# A nanobody against a maple repeat protein

A tryptophan stands out from a helix of our target, with hydrophobic side chains on one flank and lysines on the other. The target is the pentacotripeptide-repeat region of a PRORP domain-containing protein from Acer, the maples, and our binder is a nanobody. Every structure and binding effect you will meet is computed, not measured.

Here is the target: MTEKGLIPETNSYTSLIAGFSRIGEMKKAWKLFNEMQWRGCSPNAVTYTCVIDGFCKLQLMDIARSLVDEMNRNNITPDVVTYNTLMAWYQRLGDFEKAHNLFIEMKKSGILPDDIICRTLGLHAGENN

And here is the starting nanobody: DVQLVESGGGLVQAGGSLRLSCAASGFTYDMSVEYWGRQAPGKGREWVSGIDEDDGSTAYASSVKGRFTISRDNAKNTLYLQMNNLKPEDTALYYCVKRQVRIRGSGGKSPILQYWGQGTQVTVSS

Folding the sequences together gives this model.
Amino acid sequence: MTEKGLIPETNSYTSLIAGFSRIGEMKKAWKLFNEMQWRGCSPNAVTYTCVIDGFCKLQLMDIARSLVDEMNRNNITPDVVTYNTLMAWYQRLGDFEKAHNLFIEMKKSGILPDDIICRTLGLHAGENN
Amino acid sequence: DVQLVESGGGLVQAGGSLRLSCAASGFTYDMSVEYWGRQAPGKGREWVSGIDEDDGSTAYASSVKGRFTISRDNAKNTLYLQMNNLKPEDTALYYCVKRQVRIRGSGGKSPILQYWGQGTQVTVSS
């Protein structure tokens, strides 16, 4: 529904944002992300996750976390990809407490983590409790 | 913290001009986006114009392109909107928005801040 009719612009913005996020050009990604919203193109969970991953690549984890909070405020439900992106980066950066807290938050939200990702990231029996 | 104060609105006849200012008090954070928006009575918010703080490039809504010019004076931390050839449909509350990302000083507080001015009224009589 929301992606029909109006959404050629949303898909176009998301593709550009993903491209800039992939190469670390976060000033450009951030500009486009805000521009799309002000012009009436609503970001979706894919759009947010691209921006979140881009900030994570720059090790700007507080910013990435704040964007998850923004998703919730805007009634855009973070999905398993959103949470796994943050958990993977927290693990890579050695912030195991924050990765564990995200795992708990994900379960409380009714979103089951991917078992393969949890094993890869070392989120095993001690963190499941 | 940052406060945004718009000025320069008023009552003007169609075809006239106004220059809006948005003065920001406070320091600029990293990765800032700024723009002018407007809200006509009974209508939703409309993005009007934005400026890229890095290269100075500008963008405009099609309804104002060619008539409005956005600019920024970095020394005064002030955003401007020159509005020429005003039309009755330009009547609206005009406001500036600043959205900032703080890369430095991660103290657990929100690193993403959004500021709105209270707006300045522009009324164009026919």
């Amino acid at each position: 529904m929301t992606e029909k009719g109006l959404i050629p612009e949303t898909n176009s913005y998301t593709s550009l944002i993903a491209g800039f996020s992939r190469i670390g050009e976060m000033k450009k990604a951030w500009k486009l992300f805000n521009e799309m919203q002000w012009r009436g193109c609503s970001p979706n969970a894919v759009t947010y996750t691209c921006v979140i991953d881009g900030f994570c690549k720059l090790q700007l984890m507080d910013i990435a976390r704040s964007l998850v909070d923004e998703m919730n405020r805007n009634n855009i439900t973070p999905d398993v990809v959103t949470y796994n992106t943050l958990m993977a980066w927290y693990q890579r950066l050695g912030d195991f407490e924050k990765a564990h807290n995200l795992f708990i938050e994900m379960k409380k939200s009714g979103i089951l983590p991917d078992d393969i990702i949890c094993r890869t990231l070392g989120l095993h029996a001690g963190e499941n409790n | 913290d940052v406060q945004l104060v718009e000025s320069g609105g008023g009552l003007v006849q169609a075809g006239g001009s106004l220059r809006l200012s948005c003065a920001a008090s406070g320091f600029t954070y990293d990765m800032s986006v700024e723009y002018w928006g407007r809200q006509a009575p009974g209508k939703g918010r409309e993005w009007v114009s934005g400026i890229d703080e890095d290269d100075g490039s500008t963008a405009y809504a099609s309804s104002v392109k060619g008539r409005f010019t956005i600019s920024r004076d970095n020394a005064k931390n002030t955003l401007y909107l020159q509005m020429n050839n005003l039309k009755p449909e330009d009547t609206a509350l005009y406001y500036c928005v600043k959205r900032q990302v703080r890369i430095r000083g991660s103290g657990g507080k929100s690193p993403i801040l959004q500021y709105w001015g209270q707006g300045t009224q522009v009324t164009v009589s026919s």

We number sequentially along each chain, without an antibody numbering scheme. That tryptophan is the target's Trp30, and the binder's CDR1 and CDR3 loops gather around it. Further along the helix, the target's Trp38 meets the binder's Tyr35 and framework Trp47. All mutations are in the binder, and each trial is compared with the working design, the best one so far.

## 1. Positions 31, 57 and 101

We begin with p.Met31Phe, p.Ser57Ile and p.Val101Leu. Met31, in CDR1, rests on the target's Met26, Lys27, Trp30 and Phe55. Val101, in CDR3, touches the target's Trp30 and Ile63, while Ser57, in CDR2, has no lasting contact.

Predicted affinity increases, and all three enter the working design. Phe31 keeps the methionine's partners and adds a backbone hydrogen bond to Trp30. Leu101 now reaches Phe55, Ile57 stays clear of the target, and the binder's Ile112 loses touch with Ile63. Fuller packing of this hydrophobic patch may explain the gain, but no single mutation can claim it.

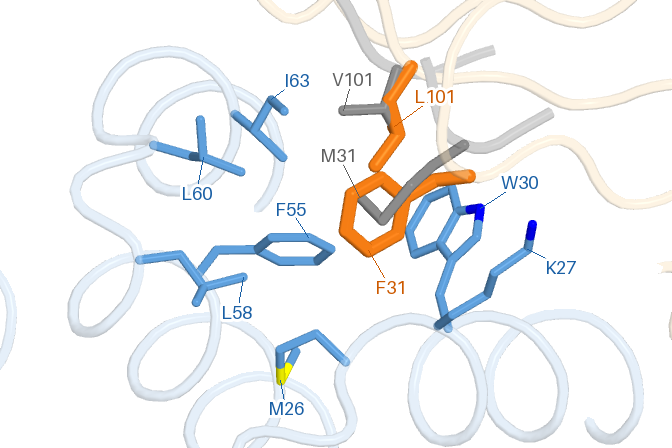
Mutations p.Met31Phe and p.Val101Leu near the target's Met26, Trp30, Phe55 and Ile63, with old side chains gray, new ones orange and target residues blue. Dashes in these pictures mark polar contacts in a single prediction; a bond that most other predictions lack is treated as absent in the text.

## 2. Positions 31, 55 and 112

Next come p.Phe31Met, p.Asp55Glu and p.Ile112Tyr. Phe31 occupies the patch we just saw, Asp55 in CDR2 grazes the target's Lys28, and Ile112 in CDR3 lies against the target's Trp30, Ser66 and Leu67.

The combination is predicted to be strongly deleterious, and we drop it. No reliable bound structure emerges. Since the starting design accommodates Met31, we might suspect the bulky Tyr112, though this trial cannot single it out.

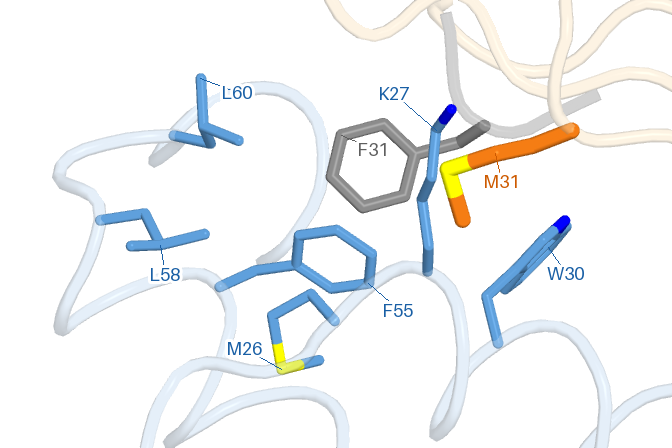
Mutation p.Phe31Met beside the target's Met26, Lys27, Trp30 and Phe55.

## 3. Position 52

With p.Asp52Asn we remove a charge from a CDR2 residue that leans on the target's Lys31.

The change is predicted to be neutral, so Asp52 stays. Asparagine makes the same contact, although the binder's Phe31 loses its backbone hydrogen bond. In this setting, the charge apparently matters little.

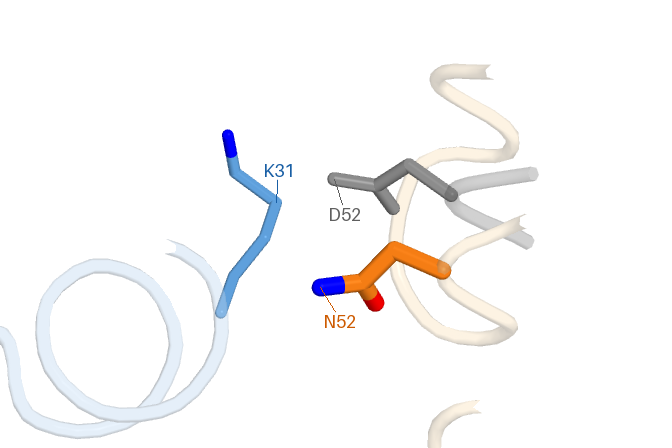
Mutation p.Asp52Asn at the target's Lys31, with the old binder laid onto the new pose.

## 4. Position 50

Now consider p.Gly50Asp. This CDR2 glycine has no side chain and makes no consistent contact with the target.

Predicted affinity increases greatly, and Asp50 joins the working design. It packs against the target's Trp38, hydrogen-bonds to it and forms a salt bridge with Arg39. A short carboxylate suits an indole NH and a neighboring positive charge, and these gains seem to outweigh any repulsion from the target's nearby Glu35.

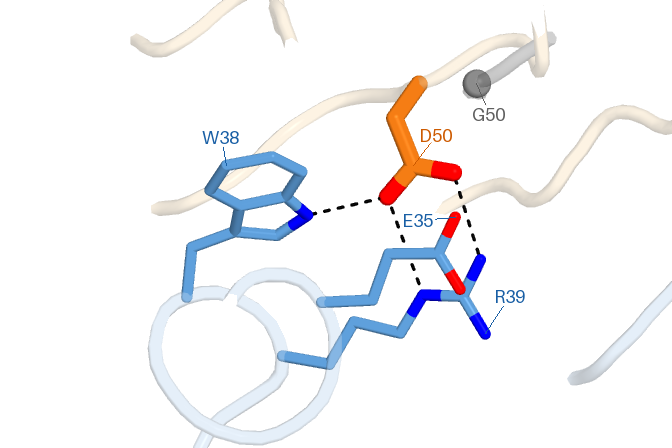
Mutation p.Gly50Asp among the target's Glu35, Trp38 and Arg39.

## 5. Positions 35, 59 and 101

This trial combines p.Tyr35Val, p.Ala59Val and p.Leu101Tyr. Tyr35, in CDR1, packs against the target's Trp38, and Ala59, in CDR2, only brushes Arg39. Leu101 sits among the target's Trp30, Phe55 and Ile63.

Predicted affinity decreases sharply, and we keep none of them. The binder has no dependable placement, so we cannot read new contacts. Losing a ring at 35 could hurt, as could crowding one in at 101.

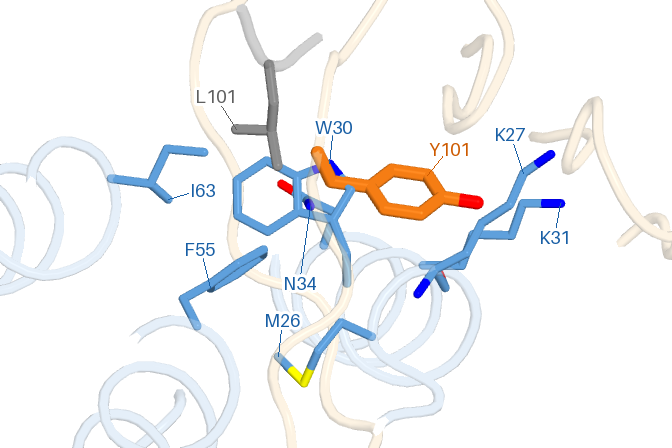
Mutation p.Leu101Tyr near the target's Trp30, Phe55 and Ile63, with the variant laid onto the earlier design's pose.

## 6. Positions 35, 50 and 111

Take p.Tyr35Arg, p.Asp50Glu and p.Pro111Gly together. Tyr35 and Asp50 both meet the target's Trp38, with Asp50 also pairing with Arg39. Pro111, in CDR3, lies on the target's Asp62, Ile63 and Ser66.

This set is predicted to be highly deleterious and is discarded. The modelled complex is too uncertain to interpret. Arginine might repel Arg39, glutamate might overreach, and glycine might loosen the loop, but we cannot separate those effects.

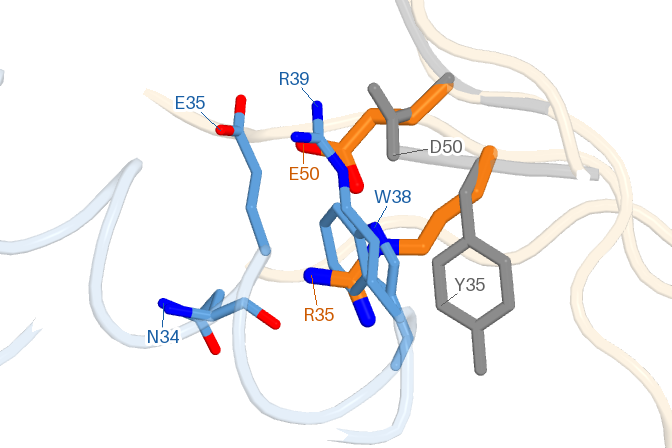
Mutations p.Asp50Glu and p.Tyr35Arg near the target's Glu35, Trp38 and Arg39, with the variant laid onto the earlier design's pose.

## 7. Position 34

The mutation p.Glu34Met replaces a CDR1 residue that makes only glancing contact with the target's Trp38.

Predicted affinity is essentially unchanged, and we retain Glu34. Methionine is just as peripheral, which probably explains the indifference. The binder's Phe31 loses its hydrogen bond to Trp30 and Ile112 loses its packing there, at no evident net cost.

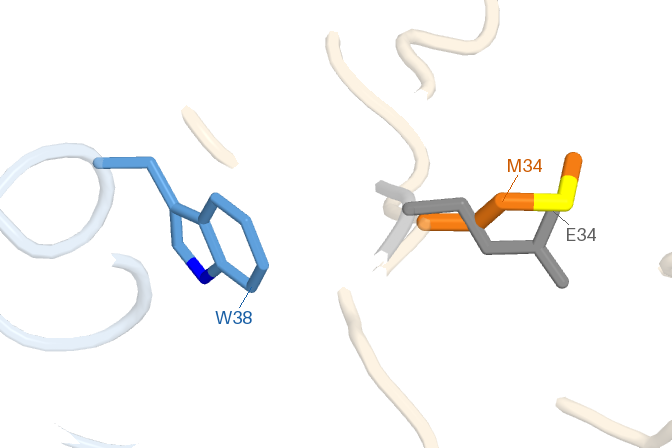
Mutation p.Glu34Met beside the target's Trp38.

## 8. Positions 31, 50 and 101

Here p.Phe31Met, p.Asp50Gly and p.Leu101Val restore starting residues. Phe31 and Leu101 share the target's Trp30 and Phe55, while Asp50 engages Trp38 and Arg39.

We see a large decrease in predicted affinity, so the working design stands. Met31 lacks the backbone hydrogen bond, Val101 falls short of Phe55, and Gly50 gives up all the aspartate's contacts. Given trial 4, losing Asp50 probably accounts for much of the drop.

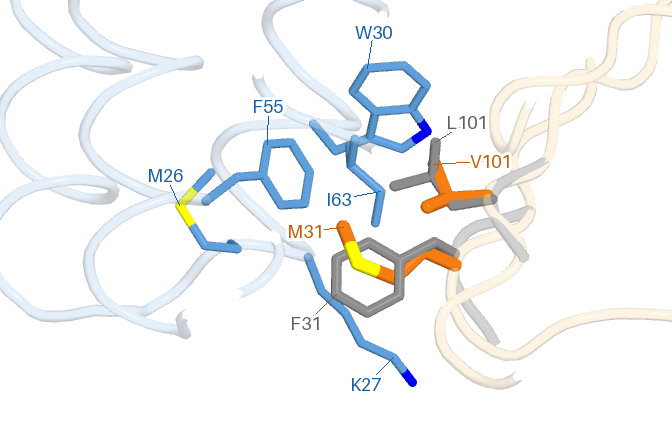
Mutations p.Phe31Met and p.Leu101Val against the target's Met26, Trp30, Phe55 and Ile63.

## 9. Position 101

What about p.Leu101Ile? The leucine touches the target's Trp30, Phe55 and Ile63, and its replacement has the same size but branches earlier.

The swap is predicted to be neutral, and leucine remains. Ile101 reaches those same partners, suggesting that this spot cares more about hydrophobic character than exact branching.

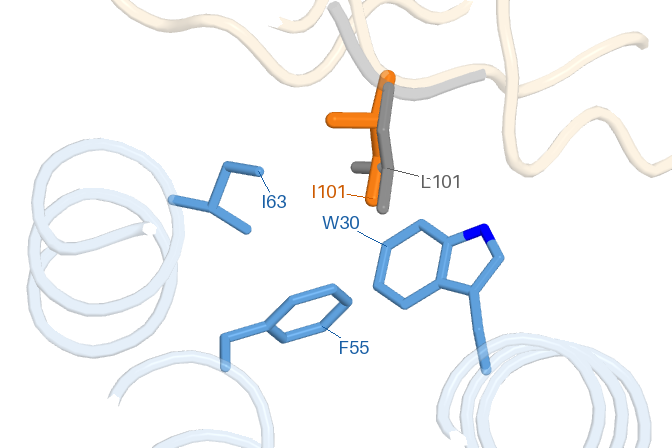
Mutation p.Leu101Ile among the target's Trp30, Phe55 and Ile63.

## 10. Positions 31, 33 and 101

We now shrink three side chains with p.Phe31Ile, p.Val33Ala and p.Leu101Val. Phe31 and Leu101 cover the patch around the target's Trp30, and Val33, in CDR1, contacts the target's Lys31, Asn34 and Trp38.

Predicted affinity holds about steady, and the mutations are not adopted. Ile31 loses Met26 and the backbone hydrogen bond, but Ala33 and Val101 keep their predecessors' partners. Meanwhile, the binder's Asp30 gains packing and a salt bridge with the target's Lys27, and Asp50 now touches the target's Glu35. Smaller hydrophobic residues seem tolerable here, perhaps helped by that new salt bridge.

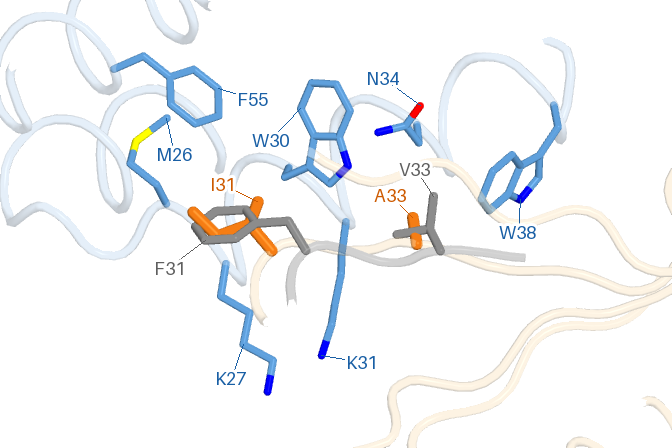
Mutations p.Phe31Ile and p.Val33Ala along the target's Lys27, Trp30, Lys31, Asn34 and Trp38.

## 11. Position 101

With p.Leu101Arg, a long, positively charged side chain replaces the leucine that touches the target's Trp30, Phe55 and Ile63.

On its own, this is predicted to be severely deleterious, and we reject it. No convincing bound arrangement remains. Valine, leucine and isoleucine all fit here, so the likely problem is accommodating arginine's length and charge among hydrophobic neighbors.

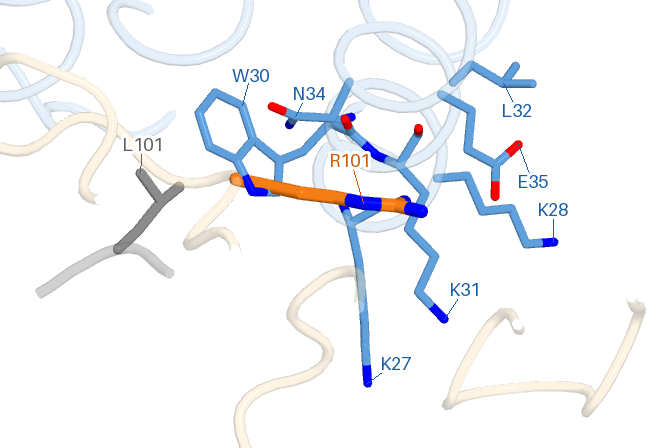
Mutation p.Leu101Arg near the target's Lys27, Trp30 and Lys31, with the variant laid onto the earlier design's pose.

## 12. Positions 35, 59 and 112

Our next set is p.Tyr35Gln, p.Ala59Gly and p.Ile112Tyr. Tyr35 rests on the target's Trp38, Ala59 skims Arg39, and Ile112 meets Trp30, Ser66 and Leu67.

Predicted affinity decreases steeply, and nothing carries forward. Again we have no trustworthy structure. Tyr112 has now appeared in two such variants, which raises suspicion, but losing Tyr35 could equally be responsible.

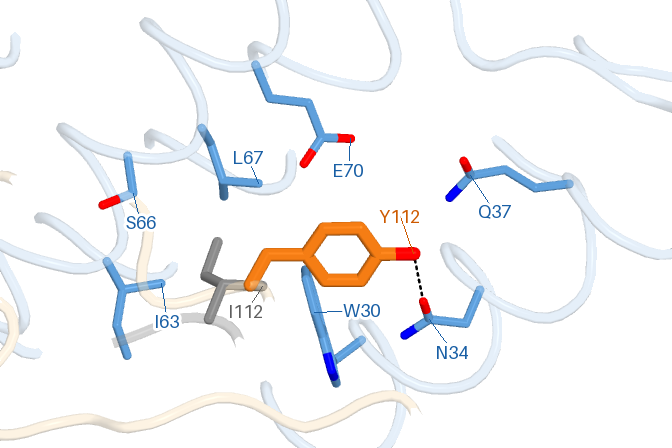
Mutation p.Ile112Tyr near the target's Trp30, Ile63, Ser66 and Leu67.

## 13. Position 35

Now we take p.Tyr35Val alone, removing the ring that lies against the target's Trp38.

The mutation is predicted to be strongly deleterious, so tyrosine stays. Val35 still touches Trp38, but the binder's Asp50 loses both its hydrogen bond and its packing with that tryptophan. We can infer that tyrosine helps organize the whole cluster, which may also bear on trials 5, 6 and 12.

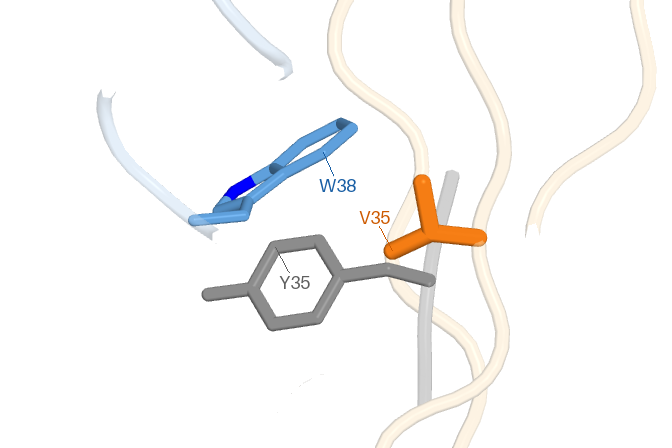
Mutation p.Tyr35Val beside the target's Trp38.

## 14. Position 33

The mutation p.Val33Glu puts an acid where valine touches the target's Lys31, Asn34 and Trp38.

Predicted affinity decreases markedly, and we keep valine. Glu33 still packs against Lys31 and Trp38, but forms no salt bridge and loses Asn34. The binder's Phe31 also loses its backbone hydrogen bond, though that happened in neutral trials too. Since alanine was tolerated, this space probably suits a small nonpolar group better than a longer, unpaired charge.

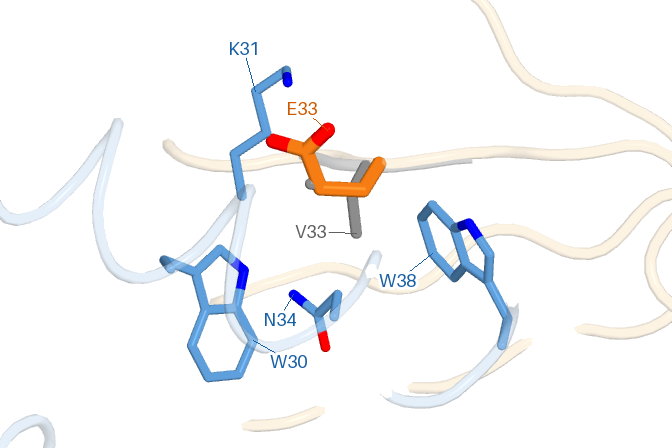
Mutation p.Val33Glu among the target's Trp30, Lys31, Asn34 and Trp38.

## 15. Position 111

Consider p.Pro111Ala, which removes the proline ring from its place on the target's Asp62, Ile63 and Ser66.

This is predicted to be beneficial, and Ala111 enters the working design. Alanine itself scarcely reaches Ile63. However, the binder's neighboring Ser110 now packs on Ile63 and makes a backbone hydrogen bond to Asp62. Releasing the proline's constraint may let the loop settle more favorably.

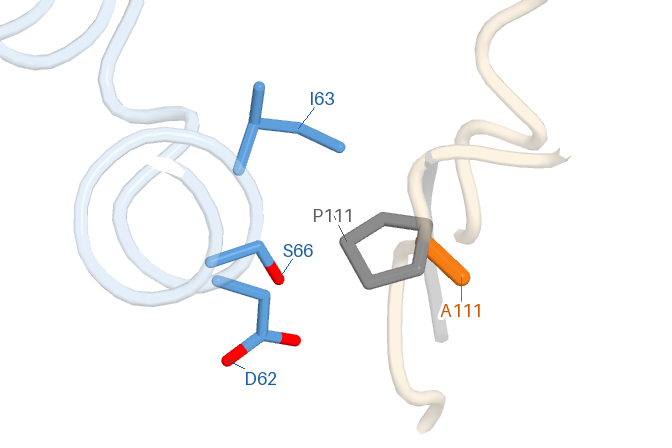
Mutation p.Pro111Ala next to the target's Asp62, Ile63 and Ser66.

## 16. Positions 35, 52 and 99

We turn to p.Tyr35Asp, p.Asp52Asn and p.Arg99Leu. Tyr35 packs on the target's Trp38, and Asp52 by now has a salt bridge as well as packing with the target's Lys31. Arg99, in CDR3, lies on the target's Trp30, hydrogen-bonds to Asn34 and pairs with Glu70.

A large decrease in predicted affinity leaves the working design as it was. The binder finds no credible placement. Losing Tyr35 might suffice, and leucine cannot reproduce arginine's polar bonds, but the individual costs remain unknown.

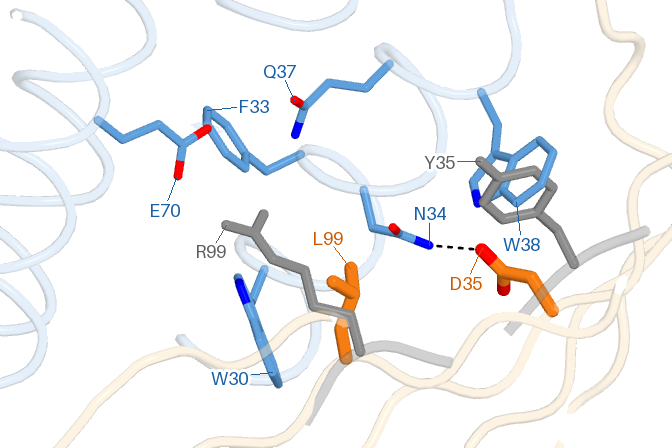
Mutations p.Arg99Leu and p.Tyr35Asp near the target's Trp30, Asn34, Trp38 and Glu70.

## What this target wants

The best design comes from trial 15 and carries p.Met31Phe, p.Gly50Asp, p.Ser57Ile, p.Val101Leu and p.Pro111Ala. Its predicted affinity is far above that of the start, and its interface is modelled with confidence.

Here is its sequence: DVQLVESGGGLVQAGGSLRLSCAASGFTYDFSVEYWGRQAPGKGREWVSDIDEDDGITAYASSVKGRFTISRDNAKNTLYLQMNNLKPEDTALYYCVKRQLRIRGSGGKSAILQYWGQGTQVTVSS

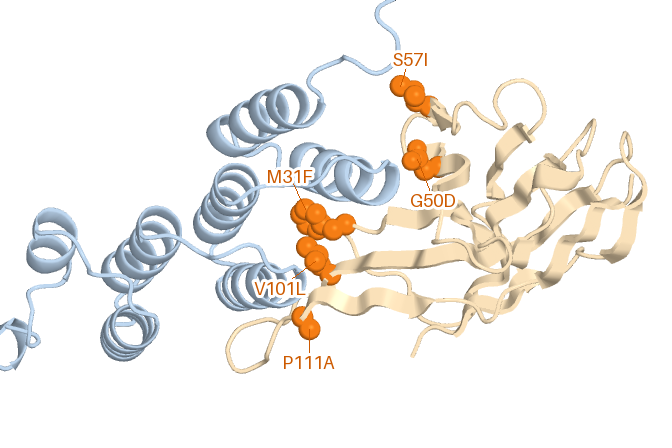
The whole final complex, with the target pale blue, the binder pale orange and side chains that differ from the start as orange spheres.

The predictions favor a binder that engages both target tryptophans. Around Trp30, Phe55 and Ile63, they favor hydrophobic residues at binder positions 31, 101 and 112, with some freedom of size at the first two. Around Trp38 and Arg39, they favor Tyr35 together with Asp50, alongside the unvaried Trp47. Between these patches, binder position 33 suits a small nonpolar side chain, and in CDR3, alanine at 111 is preferred to proline.

The modelled interface also holds salt bridges from the binder's Asp52, Asp54 and Arg99 to the target's Lys31, Lys27 and Glu70, respectively. Their individual value is less certain, and removing the charge at 52 was neutral when tried alone.

The predictions argue against arginine at binder position 101, glutamate at 33 and giving up Tyr35 or Asp50. Tyrosine at 101 or 112 also deserves caution, though each was tried only alongside other mutations.